A binder for this site on a DUF538 family protein from land plants (Embryophyta) faces a surface made largely of leucine, methionine and isoleucine side chains, carried on loops and neighbouring strands. Such nonpolar groups can be buried in many orientations, so the chemical problem is to cover them in one well-defined way.

The target sequence is: MAEKEGAIVKKGHEEGLKMAVSLLEEFGLPMGLLPLADVIEVGFVKNTGYMWIQQNKKIEHKFKMISKMVSYDTEINGYIDKKRIKKLKGVKAKELMLWPPVNEMTVDDPPTGKIQFKSLAGITKTFPVEAFAAGQ

The starting design is a helical minibinder of 64 residues: SPELRRFLLIKLRAAFAAIRAYRQVIREFPGNEEIREEARELIRQVRRGMVEAIREYEEEEAAQ

Predicted structure:
Amino acid sequence: MAEKEGAIVKKGHEEGLKMAVSLLEEFGLPMGLLPLADVIEVGFVKNTGYMWIQQNKKIEHKFKMISKMVSYDTEINGYIDKKRIKKLKGVKAKELMLWPPVNEMTVDDPPTGKIQFKSLAGITKTFPVEAFAAGQ
Amino acid sequence: SPELRRFLLIKLRAAFAAIRAYRQVIREFPGNEEIREEARELIRQVRRGMVEAIREYEEEEAAQ
Repeated sequence: MAEKEGAIVKKGHEEGLKMAVSLLEEFGLPMGLLPLADVIEVGFVKNTGYMWIQQNKKIEHKFKMISKMVSYDTEINGYIDKKRIKKLKGVKAKELMLWPPVNEMTVDDPPTGKIQFKSLAGITKTFPVEAFAAGQ
Repeated sequence: SPELRRFLLIKLRAAFAAIRAYRQVIREFPGNEEIREEARELIRQVRRGMVEAIREYEEEEAAQ
């Protein structure tokens, strides 16, 4: 895959999860944003920001503070940069019985304490960053 | 540009699909006004997003 050329790759749950969380922290995203369960592999291309995550099964996670269900597929990929993941695939957020895909996640800059989830369909939802803290 | 136009069409197709889906939710819950109004609000948000997407496309083309 041309997108994966030059990637740093970590395999296995411990090393993969550690890398995914460190990427979120490095780029100013909440560390609980990607609550991965059984990580097979995580890769990151420094030059482009392309990242991918392979996990053993699809998960659905409830972010308790905001009562929001978000699903995470067996493969998640996108481009990570400062306070943002764009061209996101493999993540969907439940909105009234349906699961519109999340195309972008952006922490406000300058900071307001808010993060936005955006779909290609034009559904945009704003949440407190604290809802996605580690362990939430 | 052809790439900007293609991306706009992808967004509009996603928006139309979302509107159709939430209209179906409205039809499936005739006795639940809370669900129906929430679906209508999501449809309104999608429609506003379509207008914004078209405006952004026109601005990016004009800046070429």

All structures here are computed, and every effect on binding reflects how a structure prediction model judges the interface, with nothing measured. Each candidate is built from the running best and compared with it. Substitutions are always in the binder, and residues numbered 95 or above belong to the target.

We begin with Y22R and V25M, both in helix 1. Y22 donates a hydrogen bond to the backbone of target E95 and lies against E95, L96 and L98, while V25 touches the same two leucines. The candidate ranks far lower than the start. It has no reliable predicted placement on the target, and the effects of the two substitutions cannot be separated.

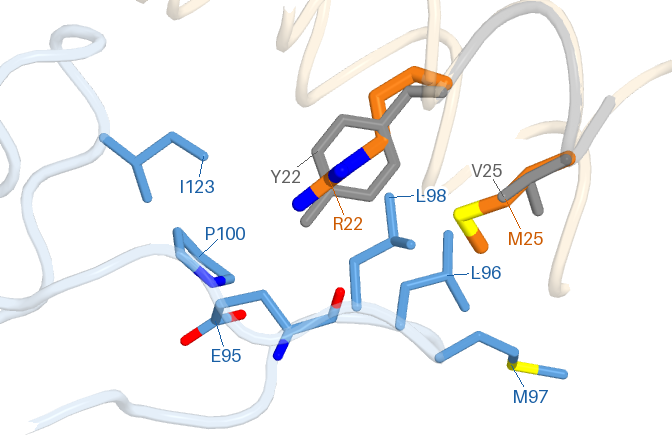
Y22R and V25M laid onto the earlier pose, with old side chains gray, new ones orange, and target E95, L96, M97, L98, P100 and I123 blue. Only one of the repeated predictions is pictured each time, with dashes for its possible hydrogen bonds; the text counts only contacts that most of the models share.

Y22E puts an acid in place of the same tyrosine, and F29L alters the binder loop residue that rests on target M97. This pair also underperforms heavily in silico. The model finds no convincing complex. A carboxylate would plausibly be unwelcome among leucines and beside E95, although F29L may contribute.

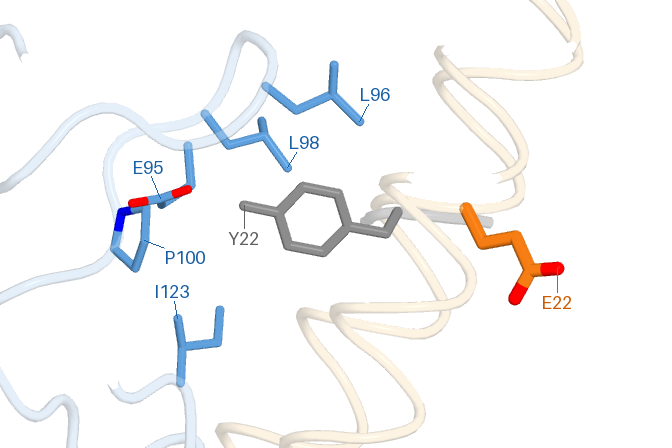
Y22E superimposed on the earlier pose, near target E95, L96 and L98.

F7V shrinks a helix 1 residue that contacts target L120, and Y22H changes the ring beside E95. Together they rank lower than the start. The binding geometry is again uncertain. Each substitution removes nonpolar surface, so either could be responsible.

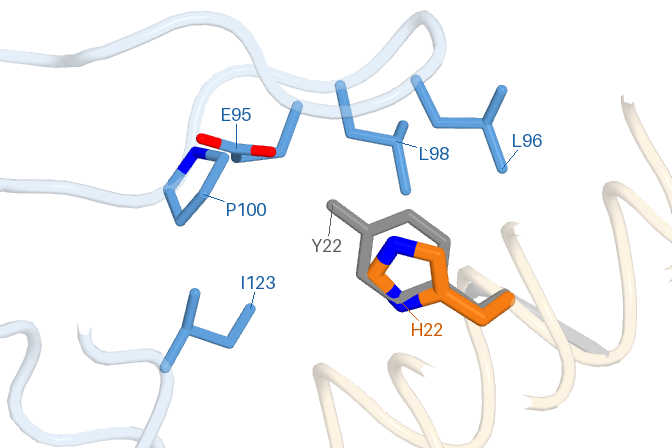
Y22H placed on the earlier pose, among target E95, L96 and L98.

Y22K stands alone, replacing the ring that meets target E95, L96 and L98. It ranks far lower, so a change at this position is enough for a large loss. No dependable pose emerges, but a flexible, charged chain is presumably a poor stand-in for a flat ring among leucines.

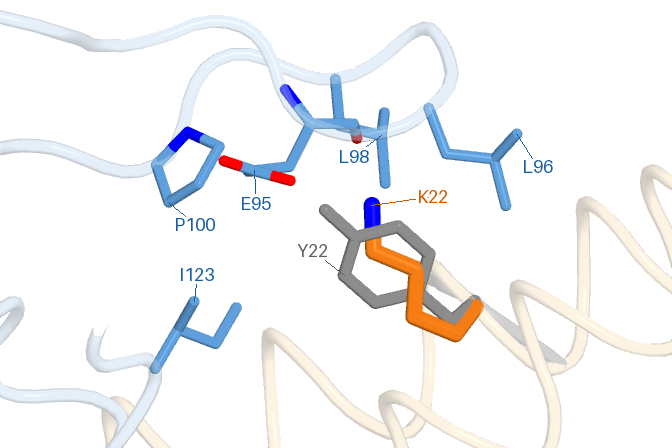
Y22K overlaid on the earlier pose, with target E95, L96 and L98.

K11R exchanges one positive side chain for another in helix 1, where the lysine leans on target L120. The candidate outperforms the start in silico and becomes the running best. R11 only grazes L120, so the contacts do not explain the gain.

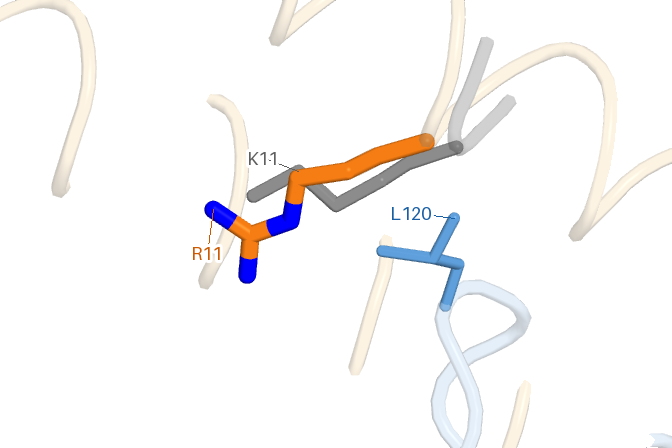
K11R beside target L120.

With R11 carried forward, Y22H is paired with E38Y. Y22 still bonds to the E95 backbone, and E38, in helix 2, touches target L96. The result ranks far lower. Y38 keeps L96 and forms hydrogen bonds to E95 and K125, but H22 retains only L98; binder A21 gains L98 while I35 loses L96. The new polar contacts apparently fail to make up for what is lost.

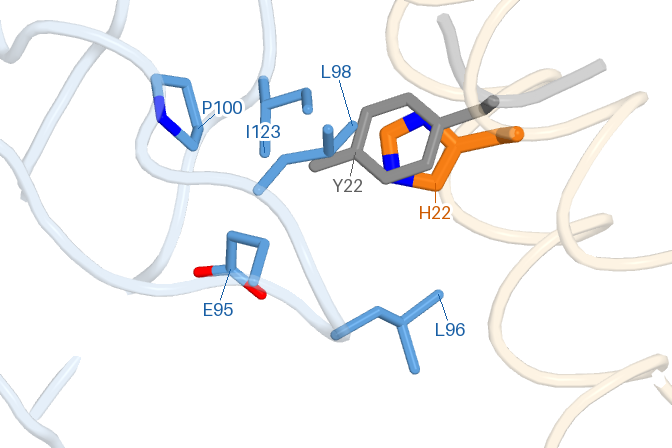
Y22H with target E95, L96, L98, P100 and I123.

F29I trades the aromatic ring on target M97 for a branched aliphatic group. It underperforms the running best in silico. I29 still reaches M97, and V25 now does too, but both V25 and I35 part from target L96. The likely cost is a rearrangement of the neighbours that leaves this leucine less covered.

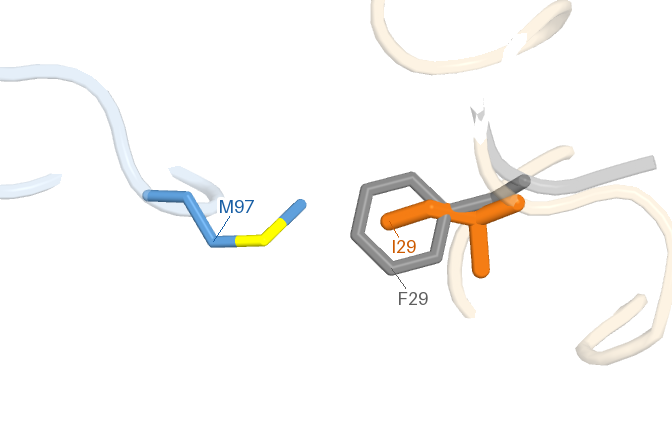
F29I next to target M97.

Y22F removes just the hydroxyl from the residue that bonds to the E95 backbone and contacts L96 and L98. The candidate ranks far lower, and the model cannot place it with confidence. Since the ring is preserved, the hydrogen bond seems important for fixing the binder's orientation.

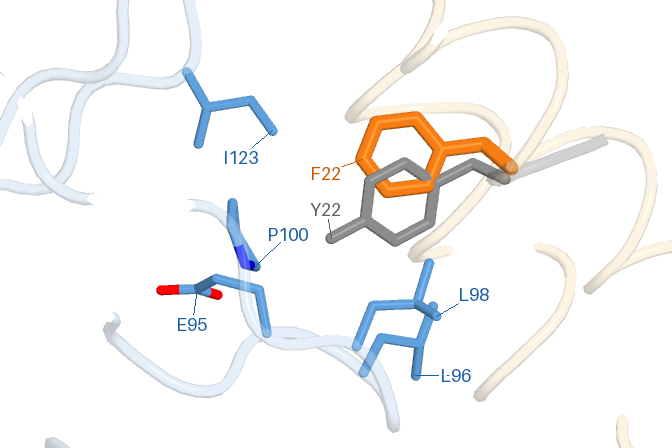
Y22F set onto the earlier pose, near target E95, L96 and L98.

V25I adds a carbon to the residue touching target L96 and L98, while L42V removes one from a helix 2 residue on L96. This combination ranks higher and is the new running best. I25 spans L96, M97 and L98, and V42 now meets E95 and I123. Wider coverage of the target loop may be the reason, though this candidate alone cannot assign the credit.

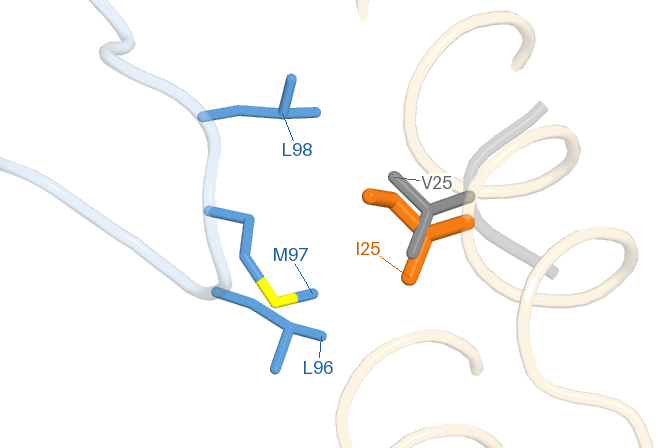
V25I alongside target L96, M97 and L98.

A21G deletes a helix 1 methyl group that only brushes target L98. The ranking is essentially unchanged, and the running best keeps its alanine. G21 is just as marginal to L98, and the loss of contacts from binder I35 to L96 and from Q45 to T124 has no evident net cost.

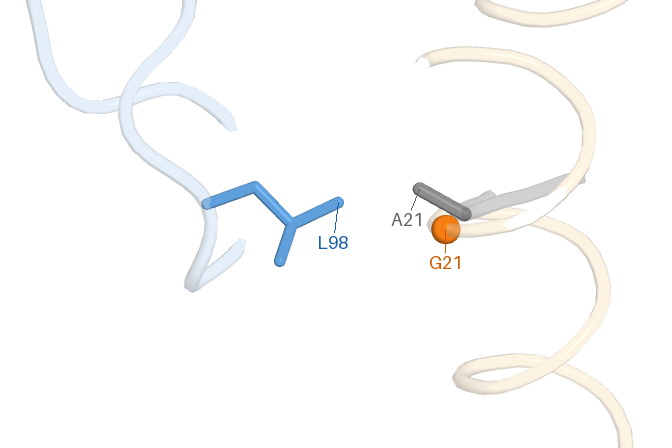
A21G near target L98.

Q45H alters a helix 2 glutamine that lies against target I123 and T124 and hydrogen bonds to the T124 backbone. It underperforms by a wide margin in silico. H45 keeps the bond and the I123 contact but loses the packing against T124; elsewhere, binder A15 gains A121 and I25 loses M97. A rigid ring may fit this strand less well, but such modest changes hardly explain the size of the drop.

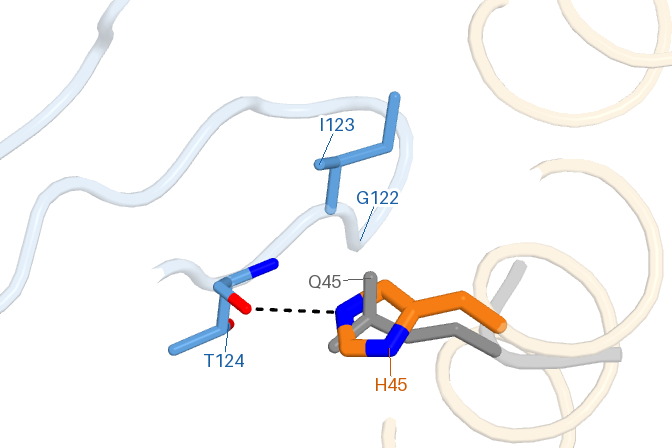
Q45H with target G122, I123 and T124.

A21G returns, at the fringe of target L98, together with V42L, which restores leucine where valine touches E95 and I123. The candidate ranks far higher, and both substitutions are carried forward. L42 bridges L96 and I123, G21 remains peripheral, binder I10 gains L120, and Q45 loses its packing against T124. Because A21G alone is neutral, the longer reach of leucine probably drives the gain. That also suggests that V25I was the helpful half of its earlier pairing with L42V.

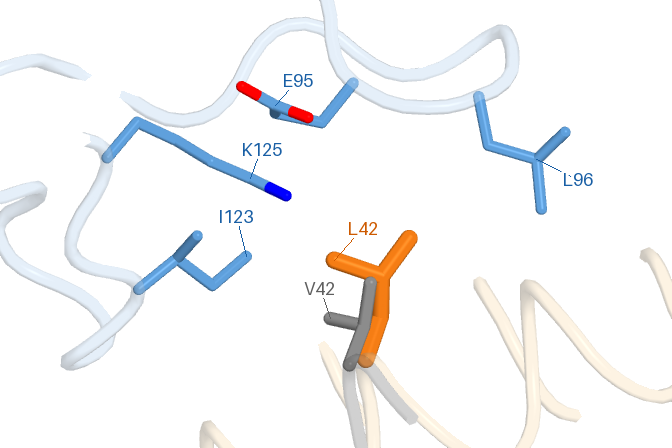
V42L among target E95, L96, I123 and K125.

A15S adds a hydroxyl to a helix 1 residue that skims target A121, and Y22F takes one from the tyrosine, which now contacts I123 as well as E95, L96 and L98. The pair ranks lower. F22 keeps all those packing partners but lacks the backbone hydrogen bond, while S15 scarcely reaches L120 and A121. The missing bond is the likelier cause, given the result for Y22F alone.

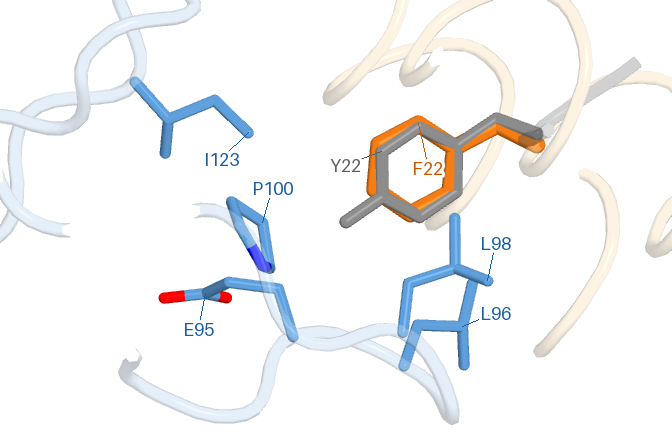
Y22F with target E95, L96, L98, P100 and I123.

R11Y and G21Y install aromatic rings at two positions with only faint contacts, to target L120 and L98 respectively. In silico, the candidate severely underperforms the running best. No trustworthy complex is predicted. Crowding at position 21 and loss of the arginine are both possible explanations.

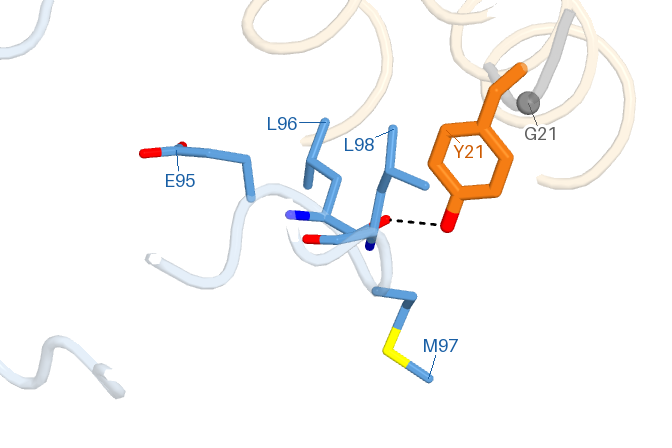
G21Y laid onto the earlier pose, beside target E95, L96, M97 and L98.

V46F enlarges a helix 2 residue that sits on target I123. It ranks lower. F46 reaches P100 and A121 in addition to I123, and R11 gains packing and a backbone hydrogen bond with L120, but L42 shifts from I123 toward E95. The ring may displace a well-fitted neighbour, a reminder that more contacts need not mean stronger predicted binding.

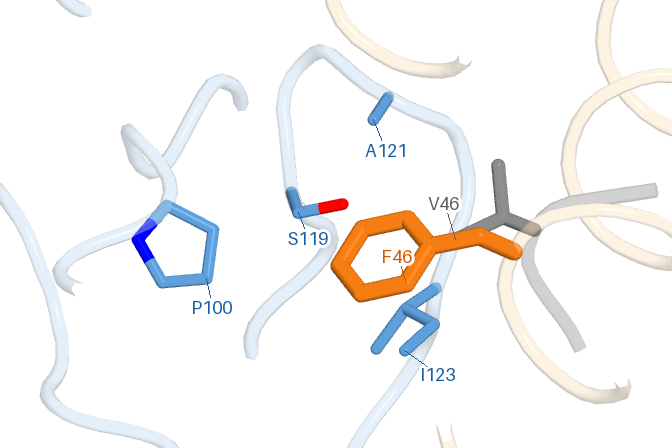
V46F amid target P100, S119, A121 and I123.

A15Y puts a large ring where alanine just reaches target A121, and I35M changes a helix 2 residue that covers L96 and M97. This candidate ranks far lower. Y15 contacts A121 and G122, whereas M35 holds only L96; binder I10 also loses L120, and I25 loses L98. Packing seems to loosen at both ends of the site, with neither substitution isolated as the cause.

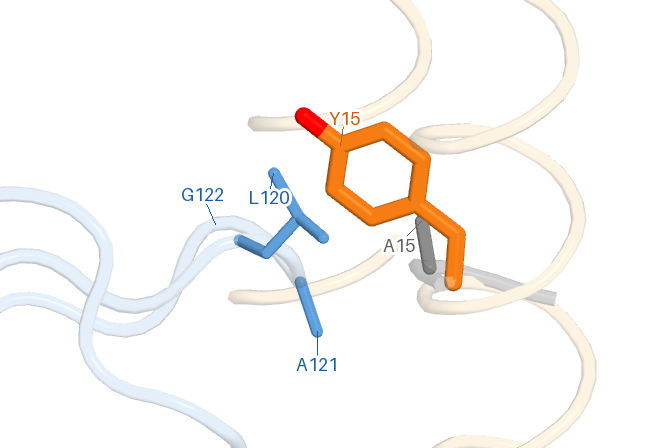
A15Y near target L120, A121 and G122.

R11F replaces the arginine at the edge of target L120, while Q45D replaces the glutamine bonded to the T124 backbone. The two together underperform greatly in silico and leave the pose unresolved. Aspartate is shorter than glutamine and lacks its amide donor, so it may miss the backbone, but R11F could matter too.

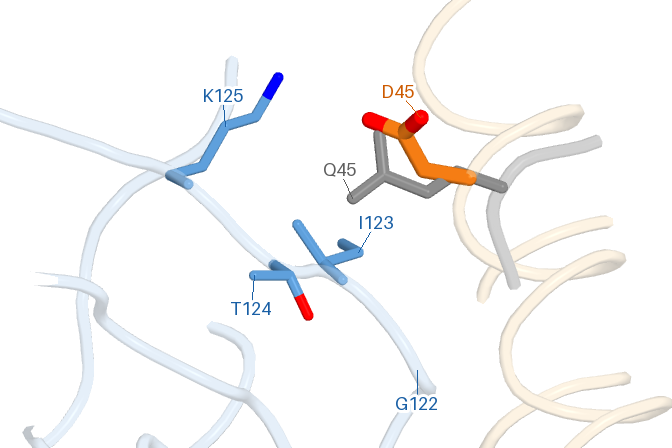
Q45D superimposed on the earlier pose, with target G122, I123, T124 and K125.

L42S puts a small polar group in place of the leucine bridging target L96 and I123. It ranks far lower. S42 hardly reaches I123, Y22 loses its hydrogen bond, and binder E38 comes close to the similarly negative E95 of the target. The leucine thus appears both to bury nonpolar surface and to support the geometry around the tyrosine.

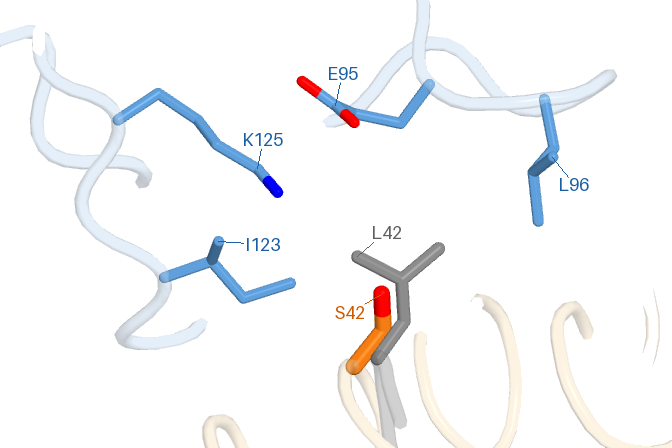
L42S among target E95, L96, I123 and K125.

A15G removes the methyl group near target A121, and Y22F again removes the hydroxyl directed at the E95 backbone. The candidate underperforms the running best in silico. G15 stays marginal to A121, F22 keeps the ring contacts without the bond, and I25 loses M97. This fits the other phenylalanine variants, although glycine might also weaken the helix.

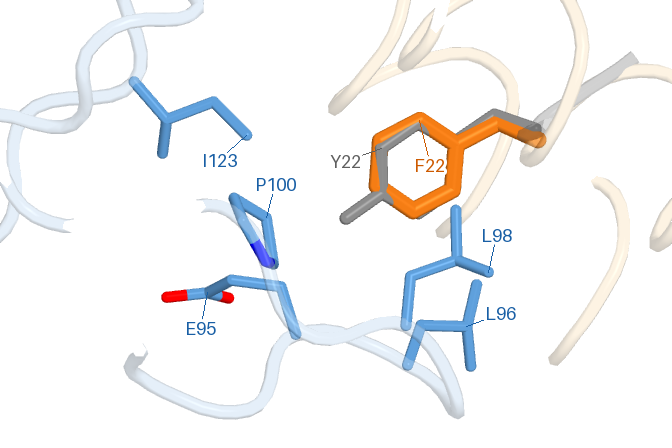
Y22F beside target E95, L96, L98, P100 and I123.

The best design overall differs from the start by K11R, A21G and V25I, with leucine back at position 42. It ranks far higher than the start and has a confidently predicted interface.

Its sequence is: SPELRRFLLIRLRAAFAAIRGYRQIIREFPGNEEIREEARELIRQVRRGMVEAIREYEEEEAAQ

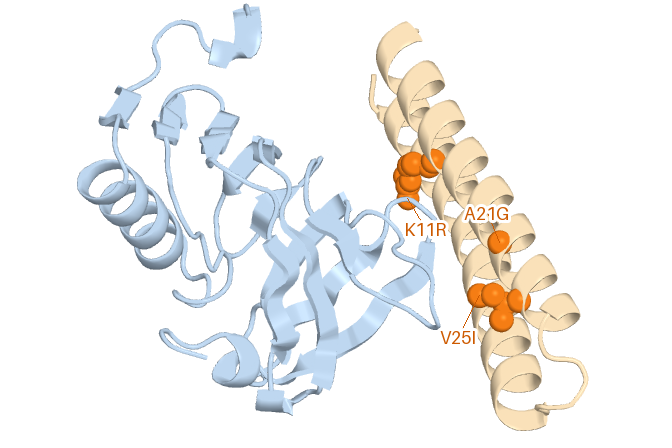
The whole final complex, with the target pale blue, the binder pale orange, and side chains that differ from the start as orange spheres.

For this target, the predictions favor a closely fitted nonpolar surface held in place by hydrogen bonds to the target backbone. On the binder, position 22 calls for tyrosine, whose ring meets target L96, L98 and I123 while its hydroxyl bonds to E95. Every candidate that replaces it ranks lower. Position 45 favors glutamine, bonded to T124, and position 42 favors leucine, long enough to join L96 to I123.

Around these, the model prefers I25, F29 and I35 over the target loop from L96 to L98, with E38 flanking L96 and a compact valine at position 46 on I123. Binder F7, I10 and A14 cover target L120. Arginine is preferred to lysine at position 11 for reasons the contacts leave open, and position 21 accepts alanine or glycine.

The predictions argue against charge or a missing hydroxyl at position 22, a small polar residue at 42, histidine at 45, isoleucine at 29 and phenylalanine at 46. Large rings at 11, 15 and 21 also look unfavorable, though they appear only in paired substitutions. Extra contacts bring no predicted benefit when they come at the expense of the tyrosine's hydrogen bond or the packing around it.